Designing an antibody Fv against a Paraburkholderia chemotaxis protein

The target was a chemotaxis protein from Paraburkholderia, or possibly one domain of it: MTNQITLEALQSLTHDQIARRLVLLSRVNETAMENAERFSDEAAKIAALARAIRRSGVSLVDRVAMLETIEQLATHAESEAALDRNCIEYFCDCTPDQWDYLEHQLNSTSDTLTTH

The starting Fv, numbered sequentially along each chain, was: VH: EVQLVQSGAEVKKPGSSVKVSCKASGGSFSNYAISWVRQAPGQGLEWMGGIVPTRGMTNYAQKFQGRVTITADESTSTAYMELSSLRSEDTAVYYCARMDLLTPVLDIWGQGTLVTVSS VL: NFMLTQPHSVSESPGKTVTISCTRSSGSIGDSYVYWYQQRPGSAPTTVIYRNDERFSGVPDRFSGSIDSSSNSASLTISGLKTEDEADYYCQSFDKSVKELVFGGGTKLTVL

Structure prediction before any mutation:
């Protein structure tokens, strides 16, 4: 709500300015999707290691090594999330409220922009 | 060792444009942004904007919106800042600085490019 | 939009301690990290402190950073002052509402 731009501000934008903002929002979405996929892969590896640690017949040395690998994967995932958040926060001039407003305006003028 | 090397000093007339380059040697832009910061003679530091070259994401300070364009070429590890409609108050040293996106701190600075705007 | 206000100049004798303040005009100083840069005459800035209180690589431990929420300010403290510490010092933070890096006005440190 607090970041929502006014209708007057959006109505002052040229077609080129609107197009650039839509491209930027698409790039933010692509970044978010790529990071979600990487996180899903890392979480699956952590879960597999955790299940392996619980199996009988695994040596203490191997259990310690698996725990170290889990820590490394979790630390990496934390760093990737911080990178993604800071990239979007510092270098995106479009907010979710701006995206919602633009989508609403486009739905009133073209159905082709409402299909996904 | 990563270094940022900027293009040379320029003398410009009011109303013209200047384009300053910033080449990263000894590294890539992965996980970094390039910011542009200027400093008028005897004055402080002023952020102009920046780019994340690997993602093509840009942001500009409101004061410069509409006059500044920041681009990057990943193949040459070079970022560019173009400032248009130059005025005498745009006379400054223009720095590029690498931002570590984890911190995010401006950890490596170019040597600066003096742009002088005079009649 | 907020501003970061620093004293224009500070001076102190070698071996003493100096503190440079950085006061945020609106919103909380704790809303975003504070960074400190040193700029010697004729040179580009270099990093001293990042994320409020962490020293950058190669920075002596006589440099320290802190945050004070009651005065809405950050501070750079230099103990055991040396003549080589004579420089301009800038604080920097991030304004989340307009997505801009904000620098303080800078403080000239003279070591007499």
């Amino acid at each position: 709500m607090t970041n929502q731009i006014t209708l007057e501000a959006l109505q002052s934008l040229t077609h080129d300015q609107i197009a650039r903002r839509l491209v930027l929002l698409s790039r933010v979405n692509e970044t978010a999707m790529e990071n979600a996929e990487r996180f899903s892969d890392e979480a699956a590896k952590i879960a597999a290691l955790a299940r392996a640690i619980r199996r009988s017949g695994v040596s203490l040395v191997d259990r310690v090594a698996m725990l170290e690998t889990i820590e490394q994967l979790a630390t990496h995932a934390e760093s990737e999330a911080a990178l993604d958040r800071n990239c979007i926060e510092y270098f995106c001039d479009c907010t979710p409220d701006q995206w919602d407003y633009l989508e609403h305006q486009l739905n009133s003028t073209s159905d082709t922009l409402t299909t996904h | 060792e990563v270094q940022l090397v900027q293009s040379g000093a320029e003398v410009k007339k009011p109303g013209s444009s200047v384009k300053v380059s910033c080449k990263a040697s000894g590294g890539s832009f992965s996980n970094y942004a390039i910011s542009w910061v200027r400093q008028a003679p005897g004055q402080g530091l002023e952020w102009m904007g920046g780019i994340v070259p690997t993602r093509g994401m840009t942001n500009y300070a409101q004061k410069f919106q509409g006059r500044v364009t920041i681009t990057a070429d990943e193949s040459t590890s070079t970022a560019y800042m173009e400032l248009s409609s130059l005025r005498s108050e745009d006379t400054a040293v223009y720095y590029c600085a690498r931002m570590d996106l984890l911190t995010p701190v401006l950890d490596i600075w170019g040597q600066g490019t003096l742009v002088t705007v005079s009649s | 939009n907020f501003m970061l206000t620093q004293p224009h100049s500070v001076s102190e004798s070698p071996g003493k301690t100096v503190t440079i303040s950085c006061t945020r005009s609106s919103g909380s100083i704790g809303d975003s990290y504070v960074y400190w840069y040193q700029q010697r005459p004729g040179s580009a800035p270099t990093t001293v402190i990042y994320r409020n209180d962490e020293r950058f690589s190669g920075v002596p431990d006589r440099f320290s950073g802190s945050i004070d929420s009651s005065s809405n300010s950050a501070s750079l403290t230099i103990s055991g002052l040396k003549t080589e510490d004579e420089a301009d010092y800038y604080c920097q933070s991030f304004d989340k509402s307009v997505k801009e890096l904000v620098f303080g006005g800078g403080t000239k440190l003279t070591v007499l």

Every structure and binding effect described here was predicted by computation, not measured.

The first variant, heavy p.Ile51Met, was predicted to leave the binder about as potent as the starting design. Both side chains at this CDR-H2 position only grazed target Phe91, so the swap probably had little to act on. The starting design remained the parent sequence, the best so far and the basis for the next variant.

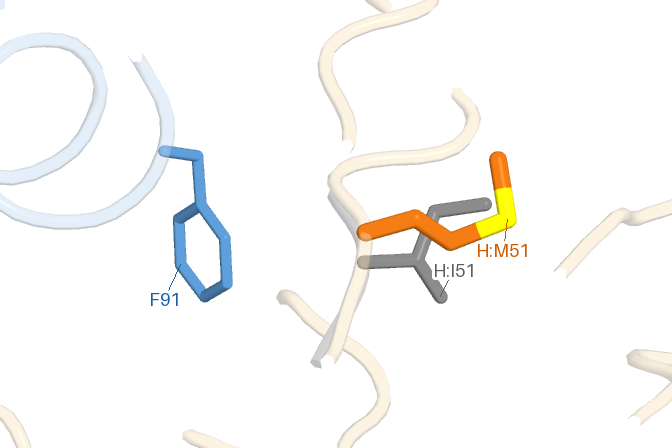
Heavy p.Ile51Met beside target Phe91, with the old side chain in gray, the new one in orange and the target in blue. Here and below, any dashes link polar atoms that lie close in one sampled model; the text follows the consensus of the predictions, so the two can differ.

Heavy p.Arg55Tyr + light p.Phe94Asn gave what was modelled as a poorer binder than the parent sequence. Heavy Arg55 in CDR-H2 had formed a salt bridge with target Asp84, and light Phe94 in CDR-L3 had rested against target Glu89 and Tyr90. The variant could not be placed reliably, but losing either the charge or the light-chain ring could have hurt.

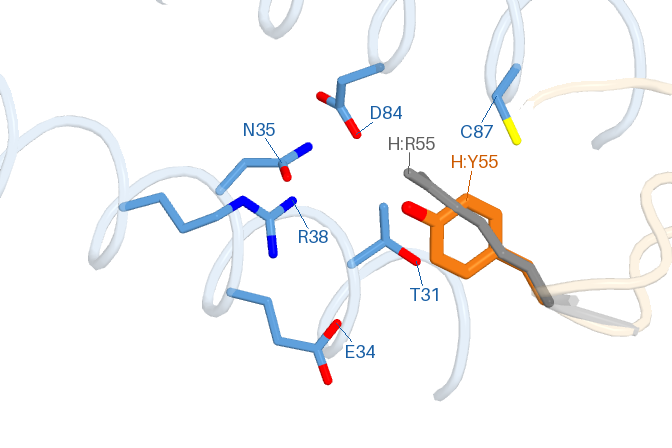
Heavy p.Arg55Tyr overlaid on the parent pose, near target Thr31, Glu34, Asn35, Arg38, Asp84 and Cys87.

With heavy p.Met99Phe + light p.Gly30Asp applied, predicted binding was maintained. Heavy Phe99 in CDR-H3 met target Tyr90 and Phe91 as methionine had, while light position 30 in CDR-L1 made no lasting contact in either form. Some packing shifted elsewhere, and neither mutation was carried forward.

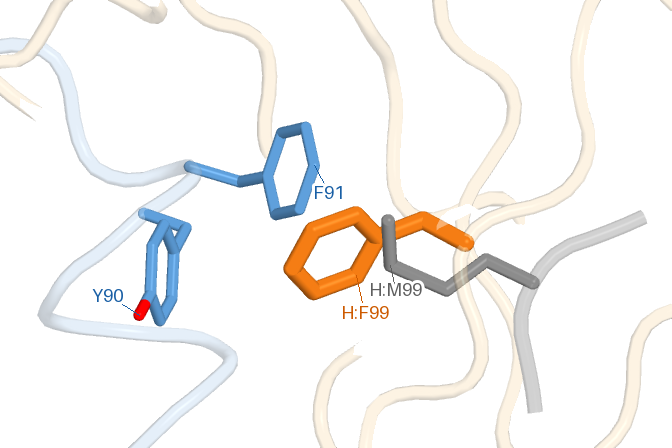
Heavy p.Met99Phe with target Tyr90 and Phe91.

If heavy p.Ala33Gly + p.Gly50Pro were engineered in, the target was expected to find the binder a looser partner. Heavy Ala33 in CDR-H1 had leaned on target Phe91, which heavy Gly50 in CDR-H2 only brushed. No dependable pose emerged. Glycine frees a backbone and proline constrains it, so either might have reshaped the surroundings of that ring.

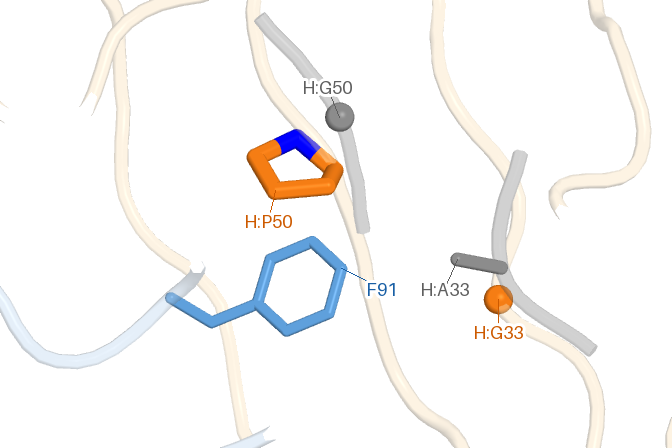
Heavy p.Ala33Gly + p.Gly50Pro around target Phe91.

Heavy p.Ala33Tyr + p.Leu102Phe was predicted to render the binder less potent than the parent sequence. Heavy Ala33 had touched target Phe91, and heavy Leu102 in CDR-H3 had lain against target Ser79 and Leu83. Both replacements were bulkier, making crowding plausible, though the binding geometry was too uncertain to show it.

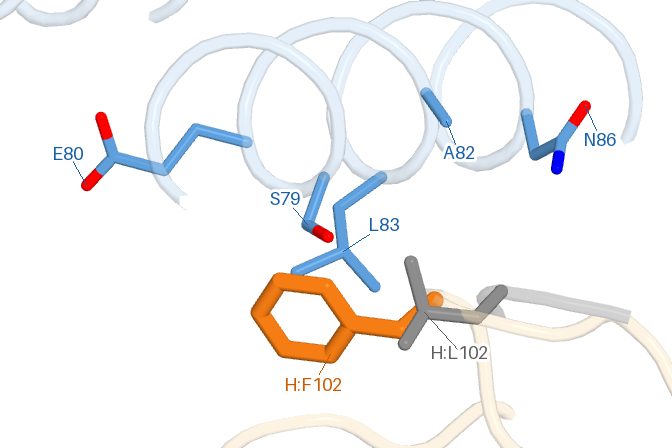
Heavy p.Leu102Phe overlaid on the parent pose, near target Ser79, Glu80, Ala82, Leu83 and Asn86.

Heavy p.Val52Ala + p.Met99Phe was computed to be a better binder, and it became the parent sequence. In CDR-H2, heavy Ala52 gave up valine's contact with target Cys87 but kept target Phe91, while heavy Phe99 still met target Tyr90 and Phe91. Heavy Thr58 gained a backbone-to-backbone hydrogen bond with target Phe91. The smaller side chain may have let the loop settle closer, although this variant did not separate the two mutations.

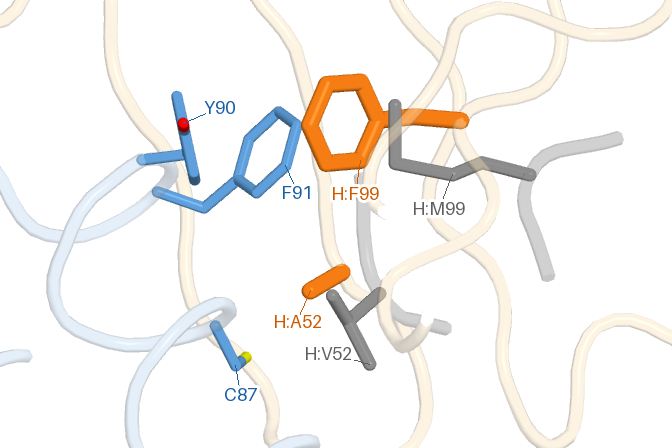
Heavy p.Val52Ala + p.Met99Phe with target Cys87, Tyr90 and Phe91.

With heavy p.Met57Leu applied, predicted binding was reduced. This CDR-H2 methionine had stretched across a hydrophobic patch of target Leu24, Val28, Cys87, Ile88 and Phe91. Leucine lost target Leu24 and picked up target Arg27 and Cys92, with extra packing appearing elsewhere. Its branched shape perhaps fitted less well than flexible methionine in this parent sequence.

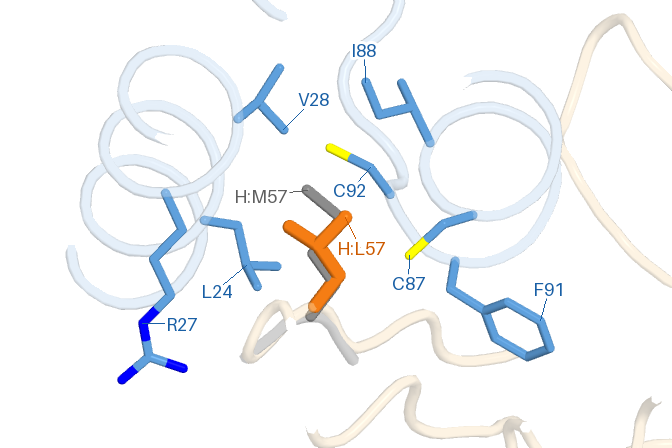
Heavy p.Met57Leu among target Leu24, Arg27, Val28, Cys87, Ile88, Phe91 and Cys92.

Engineering in heavy p.Ala52Val + light p.Glu100Ser was expected to give the target a far looser partner. Heavy Ala52 had sat against target Phe91, whereas light Glu100 in CDR-L3 had no stable target contact. Restoring valine may have undone a closer fit, but without a trustworthy pose, an indirect effect of the light mutation was also possible.

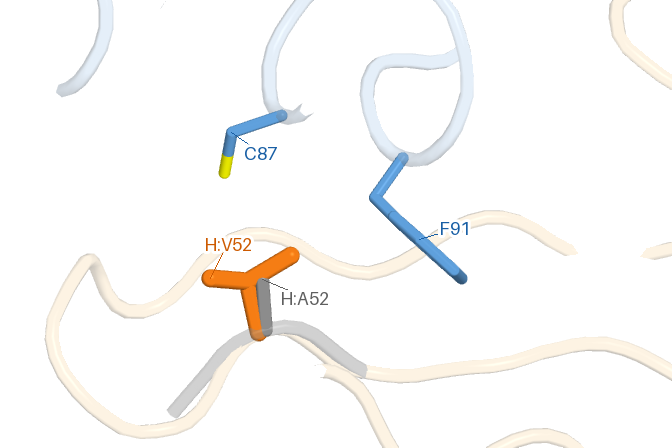
Heavy p.Ala52Val overlaid on the parent pose, beside target Cys87 and Phe91.

Heavy p.Gly56Pro + p.Asn59Thr, both in CDR-H2, was predicted to make the binder less potent. The backbone of heavy Gly56 had hydrogen-bonded to target Arg27, and heavy Asn59 had bonded to the backbone of target Tyr90 while touching target Phe91. The variant's placement was uncertain. Proline might have distorted the turn, or the shorter threonine might have fallen short of its partner.

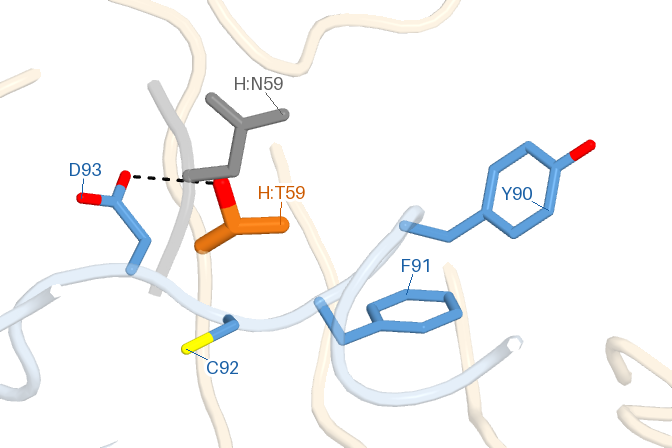
Heavy p.Asn59Thr with target Tyr90, Phe91, Cys92 and Asp93.

Heavy p.Ala33Gly alone was modelled as a better binder and joined the parent sequence. Where alanine had pressed on target Phe91, glycine hardly reached it, and heavy Leu101 in CDR-H3 gained packing against target Asn86. Removing a methyl group may have given the ring room to settle. The result also cast suspicion on heavy p.Gly50Pro in the earlier pair, though the parent sequence had since changed.

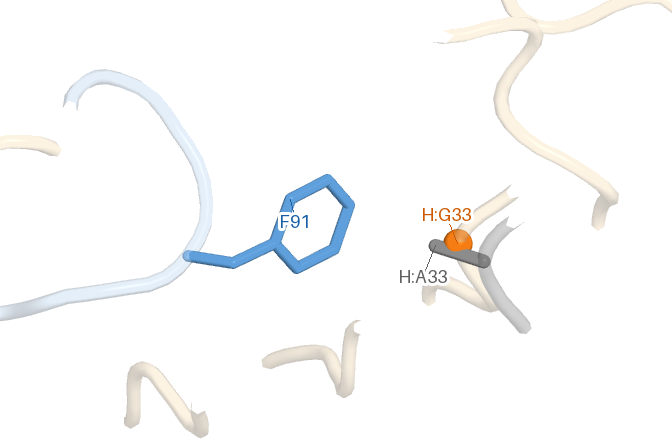
Heavy p.Ala33Gly beside target Phe91.

With heavy p.Met57Asn applied, predicted binding was greatly reduced. Asparagine kept target Cys87 and Phe91 but let go of target Leu24, Arg27, Val28 and Ile88. Target Arg20 also lost its hydrogen bonds to heavy Thr58 and its packing with heavy Tyr60. A short polar amide was probably poor cover for this largely oily patch.

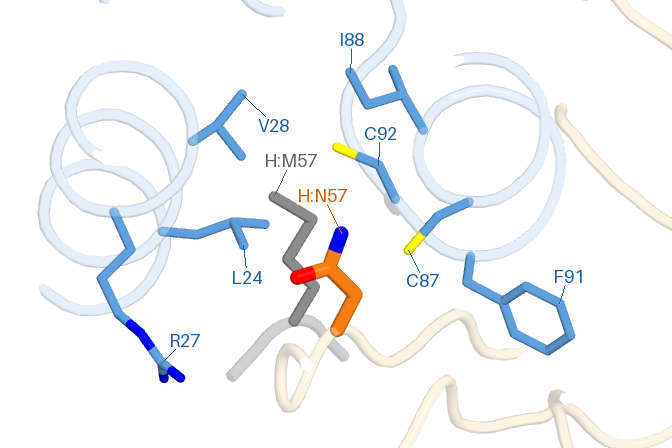
Heavy p.Met57Asn among target Leu24, Arg27, Val28, Cys87, Ile88, Phe91 and Cys92.

If heavy p.Met57Leu + p.Leu106Phe were built in, the target was expected to find the binder a tighter partner, and both were carried forward. This time heavy Leu57 retained target Leu24, trading target Arg27 for Cys92, and heavy Gln65 in the framework gained a hydrogen bond to target Asp93. Heavy position 106 in CDR-H3 had no persistent target contact before or after. The contrast with the earlier leucine variant could have come indirectly from heavy Phe106, from heavy Gly33 now being present, or from both.

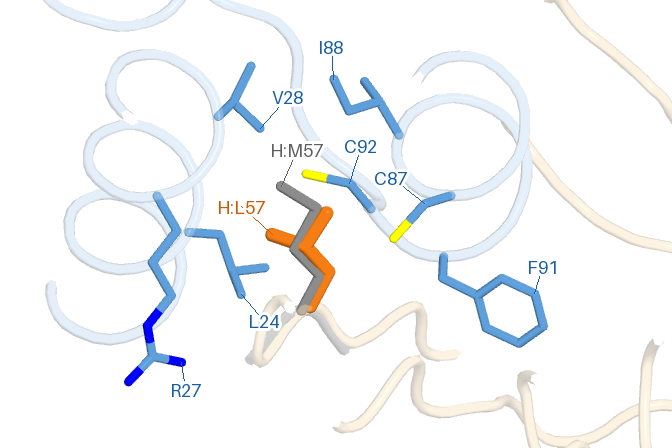
Heavy p.Met57Leu with target Leu24, Arg27, Val28, Cys87, Ile88, Phe91 and Cys92.

Heavy p.Leu57Tyr was predicted to render the binder far less potent than the parent sequence. Tyrosine reached target Arg27 and hydrogen-bonded to target Thr31, but lost target Leu24. The bond from heavy Gln65 to target Asp93 vanished too, as did packing of heavy Asn59 on target Cys92 and heavy Leu101 on target Leu83. The large ring may have displaced its neighbours at a cost the new bond could not repay.

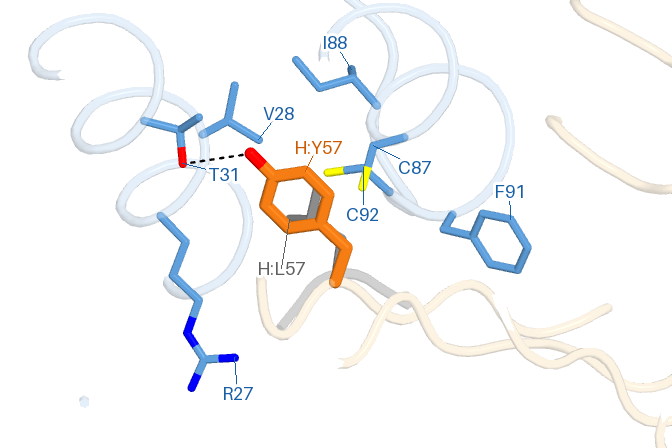
Heavy p.Leu57Tyr among target Arg27, Val28, Thr31, Cys87, Ile88, Phe91 and Cys92.

Heavy p.Ser35Tyr + p.Asn59His was computed to be a much poorer binder. Heavy Ser35 in CDR-H1 had just skimmed target Phe91, while heavy Asn59 had bonded to the backbone of target Tyr90 and lain along target Phe91, Cys92 and Asp93. No reliable arrangement was found, but either new ring could have crowded this stretch.

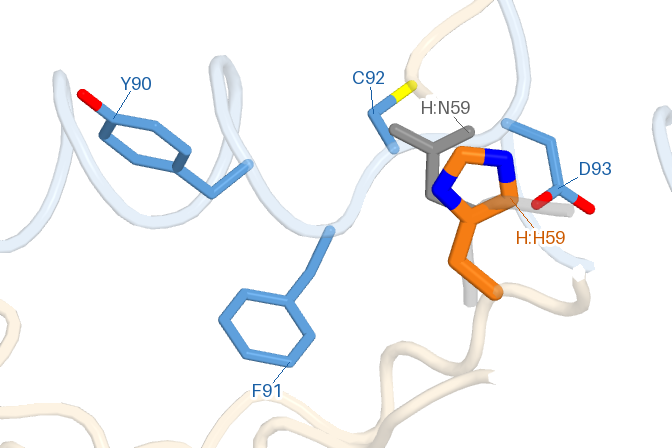
Heavy p.Asn59His with target Tyr90, Phe91, Cys92 and Asp93.

With heavy p.Gly33Ile + p.Leu101Tyr applied, predicted binding fell sharply. Heavy Gly33 had scarcely met target Phe91, and heavy Leu101 had fitted against target Leu83, Asn86, Cys87 and Phe91. The variant's contacts could not be assigned. Both mutations added bulk near the same target ring, so overfilling was a reasonable guess.

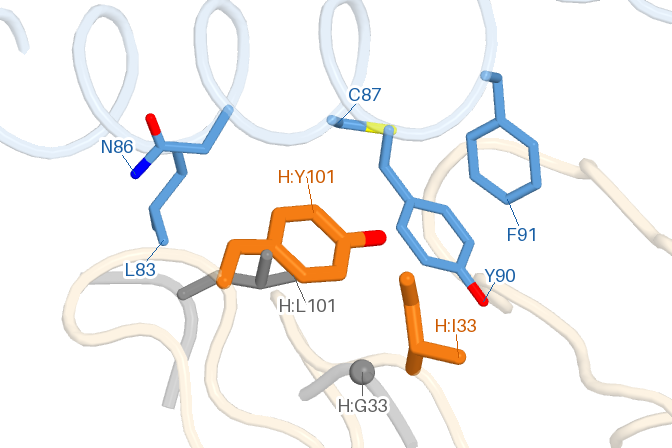
Heavy p.Gly33Ile + p.Leu101Tyr with target Leu83, Asn86, Cys87, Tyr90 and Phe91.

Introducing heavy p.Arg55His + light p.Val98Asp was expected to give the target a looser partner. Heavy Arg55 had formed salt bridges with target Glu34 and Asp84, despite the like charge of target Arg38 nearby. Histidine, shorter and mostly neutral, managed only a hydrogen bond to target Asp84 and contact with target Cys87. The lost bridges offered a likely explanation, but the light mutation could not be cleared: although position 98 in CDR-L3 never steadily touched the target, neighbouring light Lys99 stopped packing against target Cys92.

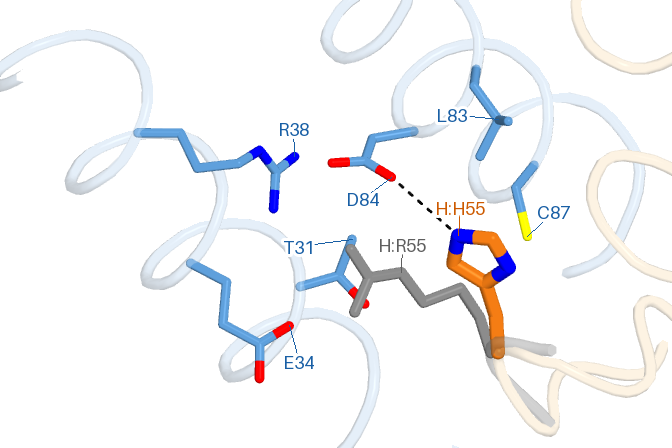
Heavy p.Arg55His near target Thr31, Glu34, Arg38, Leu83, Asp84 and Cys87.

Heavy p.Ala52Val + light p.Ser97Lys was predicted to make the binder far less potent. Valine regained target Cys87, but heavy Arg55 lost its bridge to target Glu34, along with its proximity to target Arg38, and heavy Leu57 lost target Leu24. In CDR-L3, light Ser97 had grazed target Thr6, and lysine found no lasting partner. Valine may have pushed CDR-H2 out of position, though its return was never tested alone.

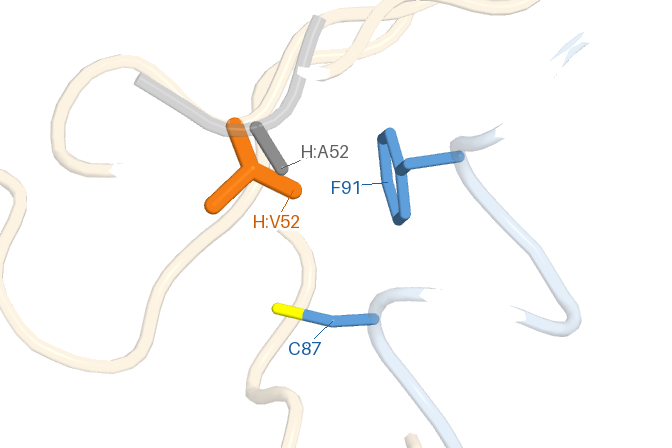
Heavy p.Ala52Val beside target Cys87 and Phe91.

The best design overall carried heavy p.Ala33Gly + p.Val52Ala + p.Met57Leu + p.Met99Phe + p.Leu106Phe, with the light chain unchanged. It was predicted to bind far better than the start, with moderate confidence in the modelled interface.

Its sequence was: VH: EVQLVQSGAEVKKPGSSVKVSCKASGGSFSNYGISWVRQAPGQGLEWMGGIAPTRGLTNYAQKFQGRVTITADESTSTAYMELSSLRSEDTAVYYCARFDLLTPVFDIWGQGTLVTVSS VL: NFMLTQPHSVSESPGKTVTISCTRSSGSIGDSYVYWYQQRPGSAPTTVIYRNDERFSGVPDRFSGSIDSSSNSASLTISGLKTEDEADYYCQSFDKSVKELVFGGGTKLTVL

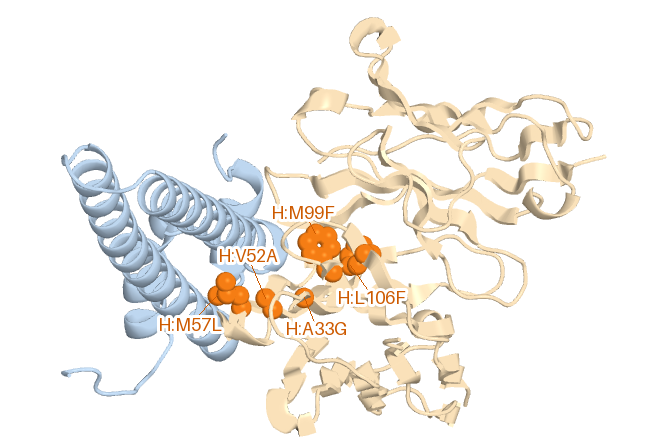
The final complex, with the target in pale blue, the binder in pale orange and side chains that differ from the start as orange spheres.

The predictions favored a binder that enclosed target Tyr90 and Phe91 without crowding them. That meant small residues at heavy 33 and 52, with hydrophobic support from heavy Phe99, Leu101 and Pro104 and light Phe94. Heavy 57 called for methionine or leucine, depending on the surrounding sequence, and every substitution there that lost target Leu24 lowered predicted binding.

Around that core, the favored design kept a long positive side chain at heavy 55 for target Glu34 and Asp84. It also kept hydrogen bonds from heavy Gly56 to target Arg27, and from heavy Thr58, heavy Asn59 and light Lys99 to the target backbone between Ile88 and Cys92. The clearest things to avoid were a short polar residue or a large ring at heavy 57. Paired mutations argued more tentatively against extra bulk at heavy 33, 35, 52 or 101, proline in CDR-H2, and replacing heavy Arg55 or Asn59.